# A nanobody against a putative bacterial protease

The nanobody covers a largely hydrophobic patch on its target, a putative bacterial protease. Strands supply isoleucine, leucine, valine and tryptophan beside a lysine, while a neighbouring loop adds another tryptophan, leucine and valine.

Target sequence: MDKQTEGTVVSVKKQWWLKVNTKMLRMGPLDGTTFPHIAKVKYSVDGTEYSKLVWINAGHPVPKVGDTVHVRYRSDKPKKAKVL

Starting nanobody: QVQLVESGGGVVQPGRSLRLSCAASGFTYLVIYMGWYRQAPGKQRELVARIYSSNGATNYADSVKGRFTISRDNSKNTMYLQMNSLKPEDTAVYYCAALEFDSDYGGKFHWGQGTQVTVSS

This is the structural model for those sequences.
């Protein structure tokens, strides 16, 4: 059975070597939305802390450290989770 | 287990064309991009072309822009490299490659076995 909890973004790292040109960007110049990012999210279930890495495509909103996100996990295996 | 199997290499004269194929299977996680790399004797392996899964965006090495085209057929789980106007300096082993992202371990890079392309007069 799936359950939800709140997780916290604890790090966000830009993937400098993976520039992606999106059709929303007219300049070849780089900004924070032209690179993908990896976020790390921490969440707790029944007093146990877990974490997940999240791929954020270039051109998608990039969370900030400290942001709250929702995490869906399996009640029988809390490590089996998806950041929403 | 991930398998990347290249085909379509061969020996051709300058100015001719070849089409490389990469049949892919066994991905478990999010595929970020697939691409082609090449390695000539005595040289480092270099990126030739890649295509992002999220939006189909492409990147090419400057030496192949306008001559090579990367594409992907998701229905066949196959990636292609159309190589036109081949030059002797394109001679290399061409590798299919993929970047997979695991939510527990991060990026995982996969390589095929390679296919030889030889351009000689």
């Amino acid at each position: 059975m799936d359950k939800q909890t709140e997780g916290t973004v604890v790090s966000v790292k830009k993937q400098w070597w993976l520039k992606v040109n999106t059709k929303m960007l007219r300049m070849g110049p780089l900004d924070g939305t032209t690179f993908p990012h990896i976020a790390k999210v921490k969440y707790s279930v029944d007093g146990t802390e877990y974490s997940k890495l999240v791929w954020i495509n270039a051109g998608h909103p990039v969370p900030k450290v400290g942001d709250t996100v929702h995490v869906r996990y399996r009640s029988d295996k809390p490590k089996k989770a998806k950041v929403l | 287990q991930v398998q990347l199997v290249e085909s379509g290499g061969g020996v051709v004269q300058p100015g001719r064309s070849l089409r490389l194929s990469c049949a892919a299977s066994g991905f478990t996680y999010l595929v970020i991009y697939m691409g082609w790399y090449r390695q000539a004797p005595g040289k480092q392996r270099e990126l030739v072309a890649r295509i992002y899964s999220s939006n189909g965006a492409t990147n090419y090495a400057d030496s192949v822009k306008g001559r090579f085209t990367i594409s992907r057929d998701n229905s066949k789980n196959t990636m292609y490299l159309q190589m036109n106007s081949l030059k002797p300096e394109d001679t290399a082993v061409y590798y299919c490659a993929a970047l997979e992202f695991d939510s527990d371990y991060g990026g995982k890079f996969h390589w095929g076995q390679g296919t030889q392309v030889t351009v000689s007069s």

All structures and binding outcomes here are computational estimates, and none has been measured. Residues are numbered sequentially along each chain, without an antibody numbering scheme. Each design makes one swap in the template, the best binder so far.

## CDR3 and CDR1 along the strands

Problem: The binder's S103 forms a backbone-to-backbone hydrogen bond with target L53. Say we swap S to D at position 103. Gain, loss, or no real change in binding?

Solution: A large predicted loss. No reliable binding arrangement emerges, so the cause is uncertain, but a larger, charged side chain may disturb the backbone pairing.

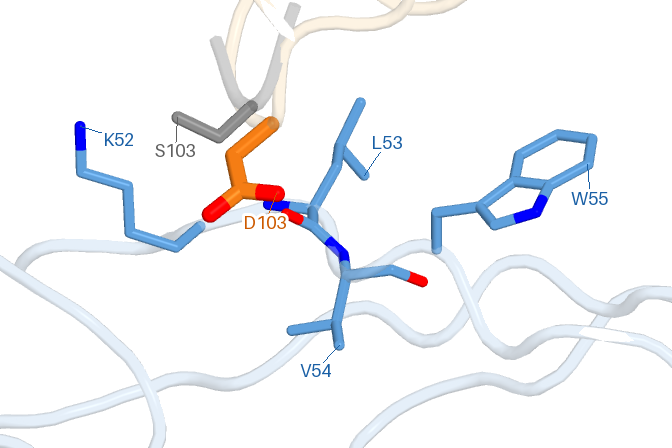
S to D at position 103, overlaid on the template's pose, with the old side chain gray, the new one orange and target K52, L53, V54 and W55 blue. Only one of the repeated predictions is pictured each time, with dashes for its possible hydrogen bonds; the text follows the consensus of the predictions, so the two can differ.

Problem: In CDR1, I32 rests against target W55. Does I to W at position 32 improve recognition of the target?

Solution: No, predicted recognition worsens sharply. The binder's placement becomes uncertain, perhaps because the double ring is too bulky beside W55.

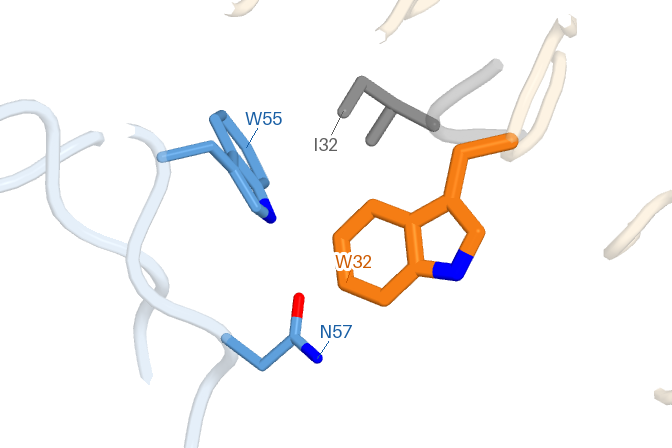
I to W at position 32, with target W55 and N57.

Problem: G106 in CDR3 only grazes target L53. Is the effect of G to I at position 106 on affinity positive, negative, or null?

Solution: Strongly negative in the prediction, with no dependable complex. A branched side chain may obstruct a loop shape that glycine allows.

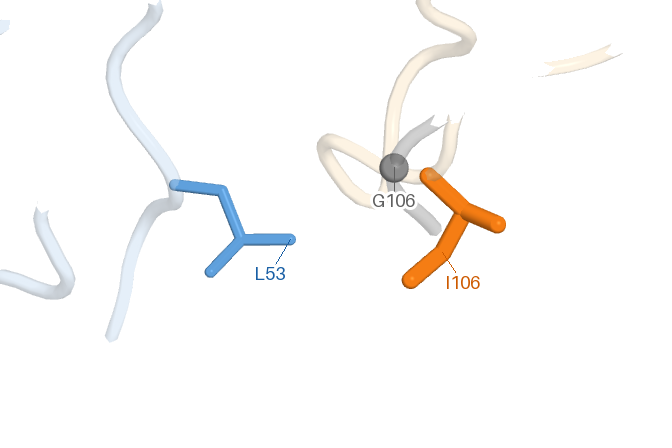
G to I at position 106, overlaid on the template's pose beside target L53.

## The target's loop and the adjoining strand

Problem: Y52 in CDR2 lies against target L18 and V20 and hydrogen-bonds to the backbone of K19. Estimate whether Y to F at position 52 improves, impairs, or maintains binding.

Solution: Predicted binding improves greatly, and this design becomes the template. F52 keeps both hydrophobic contacts without the hydrogen bond, and binder S54 gains contact with target N57. Burying the hydroxyl may have cost more than its bond repaid.

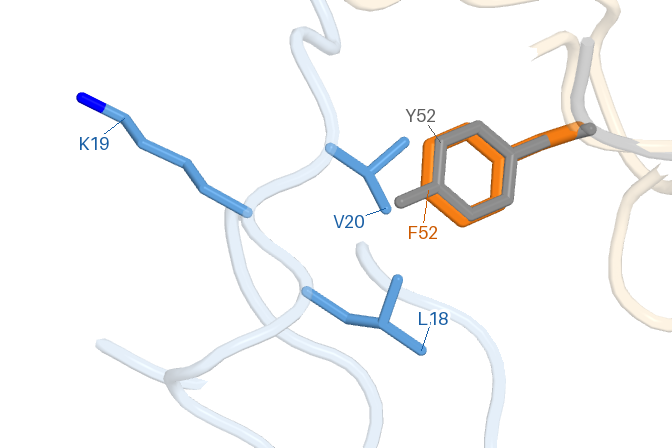
Y to F at position 52, with target L18, K19 and V20.

Problem: Binder S103 pairs with the backbone of target L53. What is the verdict on S to Y at position 103: tighter, looser, or the same binding?

Solution: Much looser, as modelled. The backbone bond survives, but binder S54 loses target N57. These contacts hardly explain so large a drop, though the site may prefer a small residue.

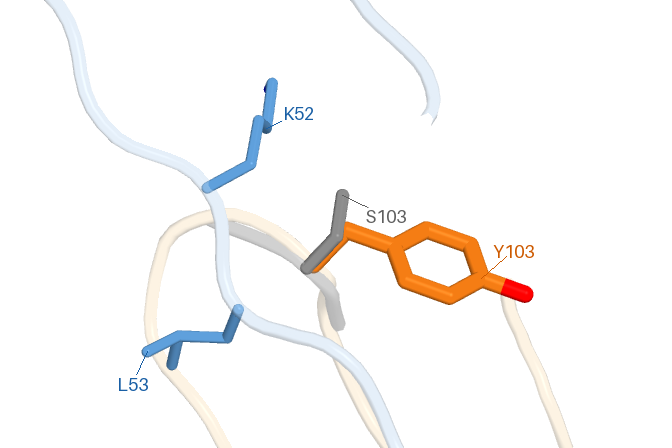
S to Y at position 103, with target K52 and L53.

Problem: The template's F52 sits against target L18 and V20. Would F to W at position 52 make binding weaker or stronger?

Solution: Weaker, the prediction says. W52 keeps both partners, but binder Y33 and L99 lose contact with target W17. The larger ring may shift the neighbouring packing.

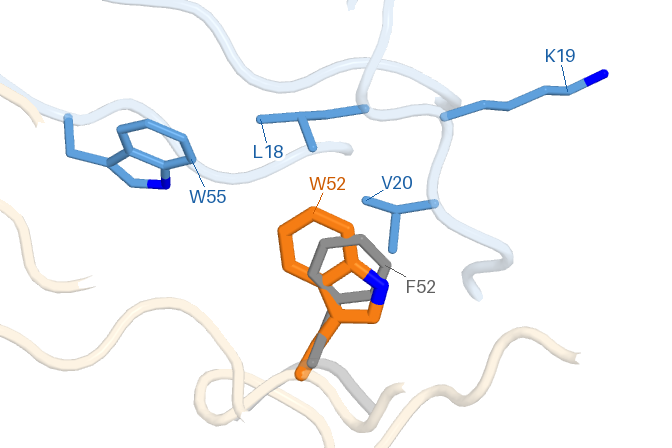
F to W at position 52, with target L18, K19, V20 and W55.

Problem: Binder I32 still contacts target W55. Say we swap I to W at position 32, now alongside F52. Gain, loss, or no real change?

Solution: A large predicted loss, without a trustworthy complex. The same result in both backgrounds suggests limited room here.

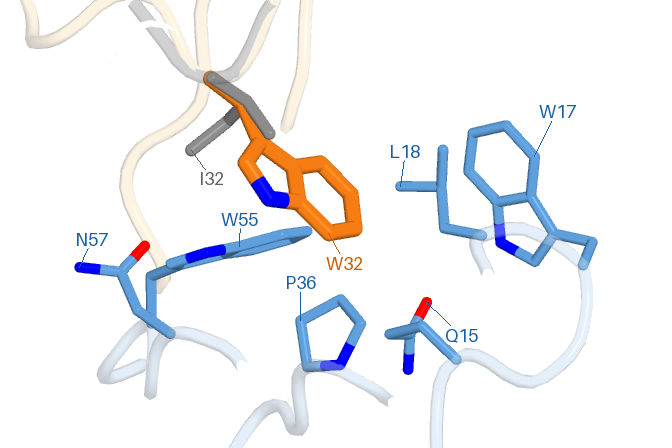
I to W at position 32, overlaid on the template's pose, with target residues including W17, L18 and W55.

## The rim of the interface

Problem: Y105 in CDR3 just brushes target L53. Does Y to H at position 105 improve recognition?

Solution: No, predicted recognition is essentially unaffected, and the template keeps Y105. Histidine makes equally slight contact, so this side chain probably contributes little.

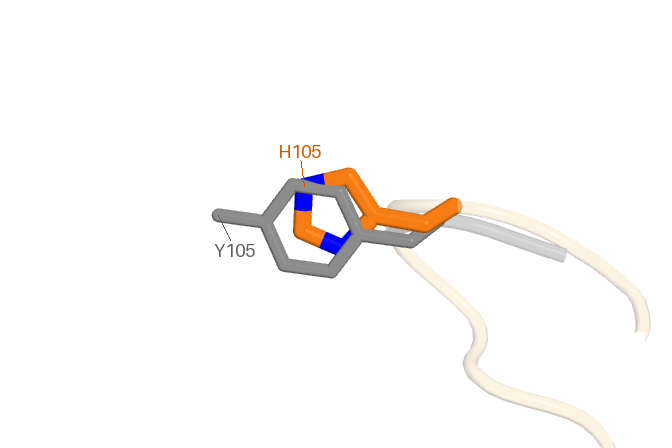
Y to H at position 105, with no target residue near enough to be drawn.

Problem: N55 in CDR2 skims target V20, N21 and T22. Is the effect of N to Y at position 55 on affinity positive, negative, or null?

Solution: About null in the prediction, so N55 stays. The tyrosine lies against target T22, L25 and H60 and hydrogen-bonds to H60 and the backbone of A58. Why these added contacts bring no benefit is unclear.

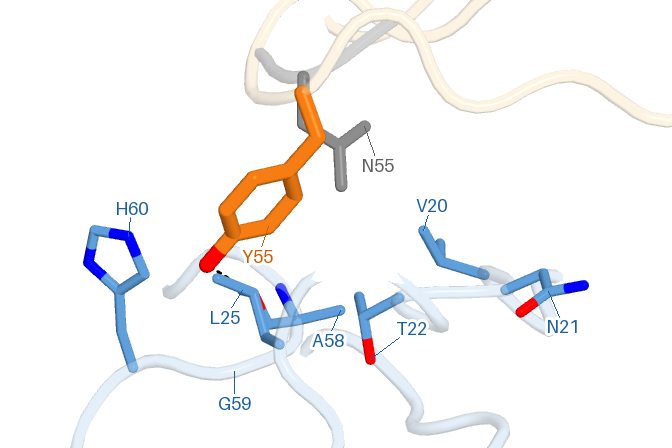
N to Y at position 55, with target residues including T22, L25, A58 and H60.

## Around the target's W17, L18 and L53

Problem: Y33 in CDR1 leans on target W17 and L18. Estimate whether Y to R at position 33 improves, impairs, or maintains binding.

Solution: It severely impairs predicted binding and leaves the docking uncertain. A flexible, charged side chain probably suits these hydrophobic partners poorly.

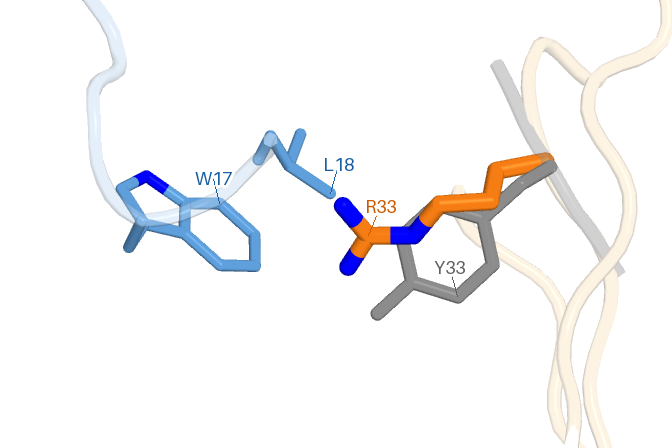
Y to R at position 33, overlaid on the template's pose, with target W17 and L18.

Problem: Binder G106 scarcely reaches target L53. Give a verdict on G to A at position 106: tighter, looser, or the same?

Solution: Far looser by computation, with no reliable placement. That one methyl group suffices suggests either very little room or a backbone conformation that favors glycine.

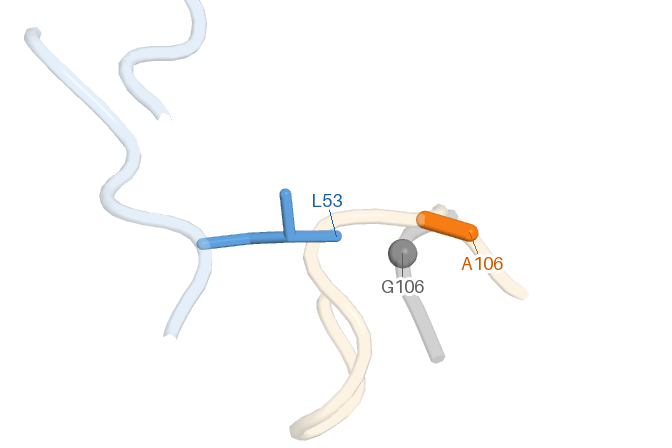
G to A at position 106, overlaid on the template's pose near target L53.

Problem: Binder Y33 contacts target W17 and L18. Would a design with Y to W at position 33 bind more weakly than the template, or more strongly?

Solution: Much more weakly, as predicted. Tryptophan touches the same two residues, so the contacts do not explain the loss. Ring size or shape may matter.

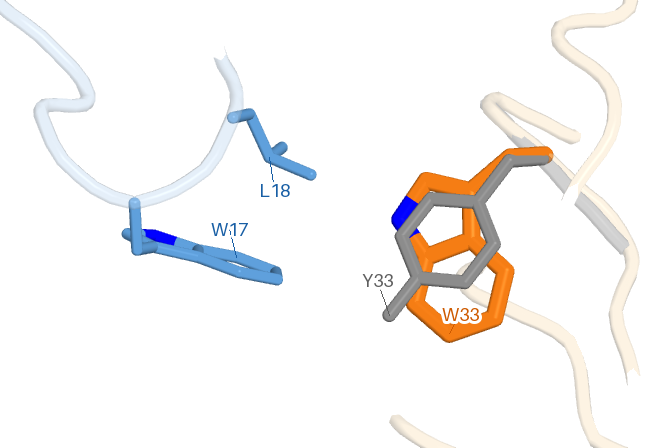
Y to W at position 33, with target W17 and L18.

Problem: Binder G106 has only glancing contact with target L53. Say we swap G to E at position 106. Gain, loss, or no real change?

Solution: A large computed loss, again with no dependable complex. Small, branched and charged replacements all fare badly, pointing to a role for glycine in shaping CDR3.

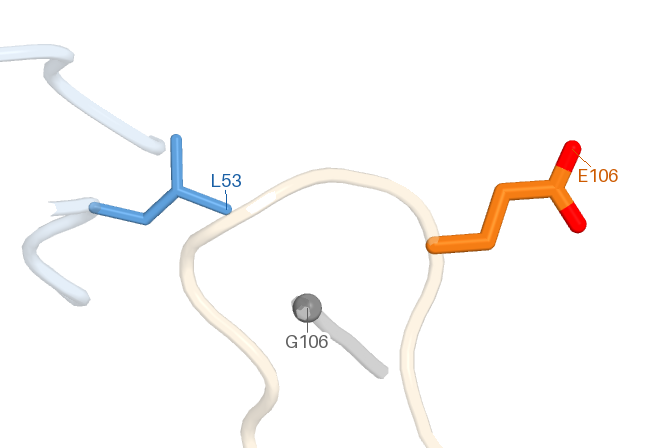
G to E at position 106, overlaid on the template's pose next to target L53.

Problem: The ring of binder Y33 meets target W17 and L18. Does Y to E at position 33 confer better recognition?

Solution: No, predicted recognition is far worse. E33 only grazes L18, and binder F52 loses its L18 contact too. Taken with arginine and tryptophan, this suggests a need for an uncharged ring of tyrosine's size.

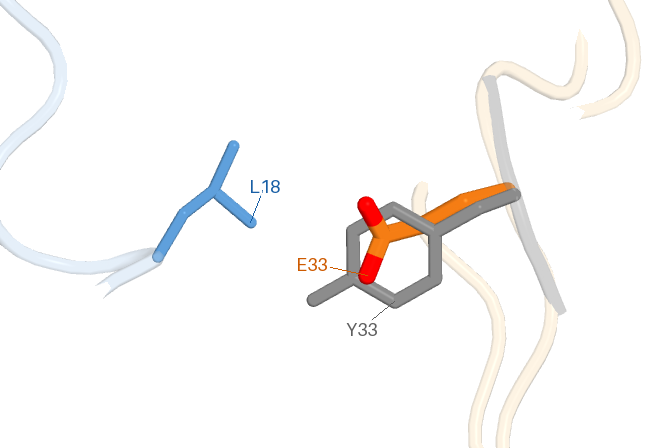
Y to E at position 33, with the template overlaid on the new pose beside target L18.

Problem: Binder S103 makes its backbone bond to target L53. Is the effect of S to L at position 103 on affinity positive, negative, or null?

Solution: Strongly negative, as modelled, and the binder cannot be placed with confidence. Acidic, aromatic and aliphatic replacements all lose, so serine's small size or its hydroxyl probably supports the pairing.

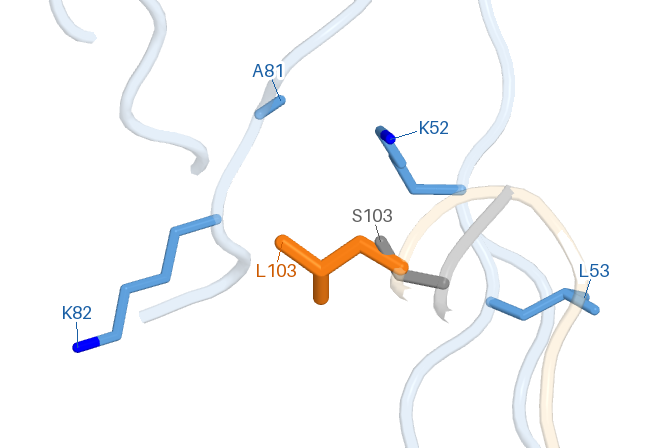
S to L at position 103, with target K52, L53, A81 and K82.

## The hydrophobic surface from V20 to W55

Problem: Binder F52 covers target L18 and V20. Estimate whether F to V at position 52 improves, impairs, or maintains binding.

Solution: It greatly impairs predicted binding, and no clear docking emerges. Valine may be too short to span a site that phenylalanine fills without tryptophan's bulk or tyrosine's hydroxyl.

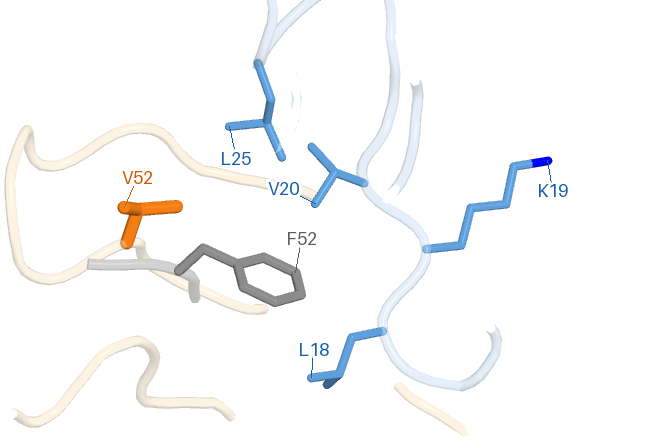
F to V at position 52, with target L18, K19, V20 and L25.

Problem: G107 in CDR3 has no consistent contact with the target. What is the verdict on G to L at position 107: tighter, looser, or the same?

Solution: Tighter in the prediction, and this design becomes the template. L107 settles against target I38 and W55, although binder S54 loses target N57. Leucine probably helps by extending the hydrophobic cluster around binder F101.

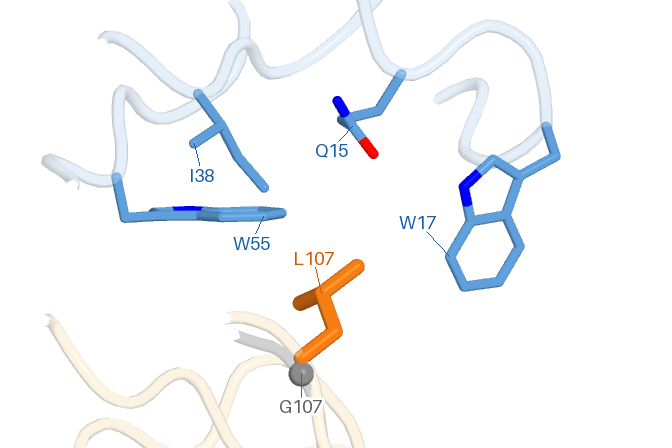
G to L at position 107, with target Q15, W17, I38 and W55.

## The whole interface

The best design carries Y to F at position 52 and G to L at position 107. It is predicted to bind far better than the starting nanobody, with a confidently modelled interface.

Final sequence: QVQLVESGGGVVQPGRSLRLSCAASGFTYLVIYMGWYRQAPGKQRELVARIFSSNGATNYADSVKGRFTISRDNSKNTMYLQMNSLKPEDTAVYYCAALEFDSDYGLKFHWGQGTQVTVSS

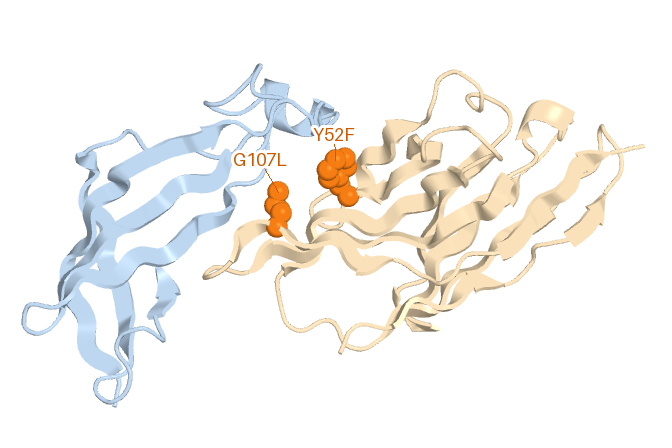
The final complex, with the target pale blue, the binder pale orange and the swapped side chains F52 and L107 as orange spheres.

On the target's strands, the predictions favor hydrophobic cover. Binder F101 touches I38, L53, V54 and W55, binder L107 joins it on I38 and W55, and binder L30 and I32 also meet W55. Alongside, binder S103 pairs with the backbone of target L53, and binder D104 forms a salt bridge with target K52.

On the target's loop, they favor medium-sized rings: binder F52 against L18 and V20, and binder Y33 against W17 and L18. Binder L99 and F109 also contact W17, while binder R50 and N55 hydrogen-bond to the backbones of W17 and N21, respectively. The roles of positions never swapped rest on the modelled structure alone.

The predictions favor keeping serine at binder position 103 and glycine at 106, and avoiding tryptophan at 32, 33 and 52, charge at 33, and a side chain as short as valine at 52. Extra contacts at the rim need not help, and a well-sized nonpolar side chain on the central patch appears to count for more.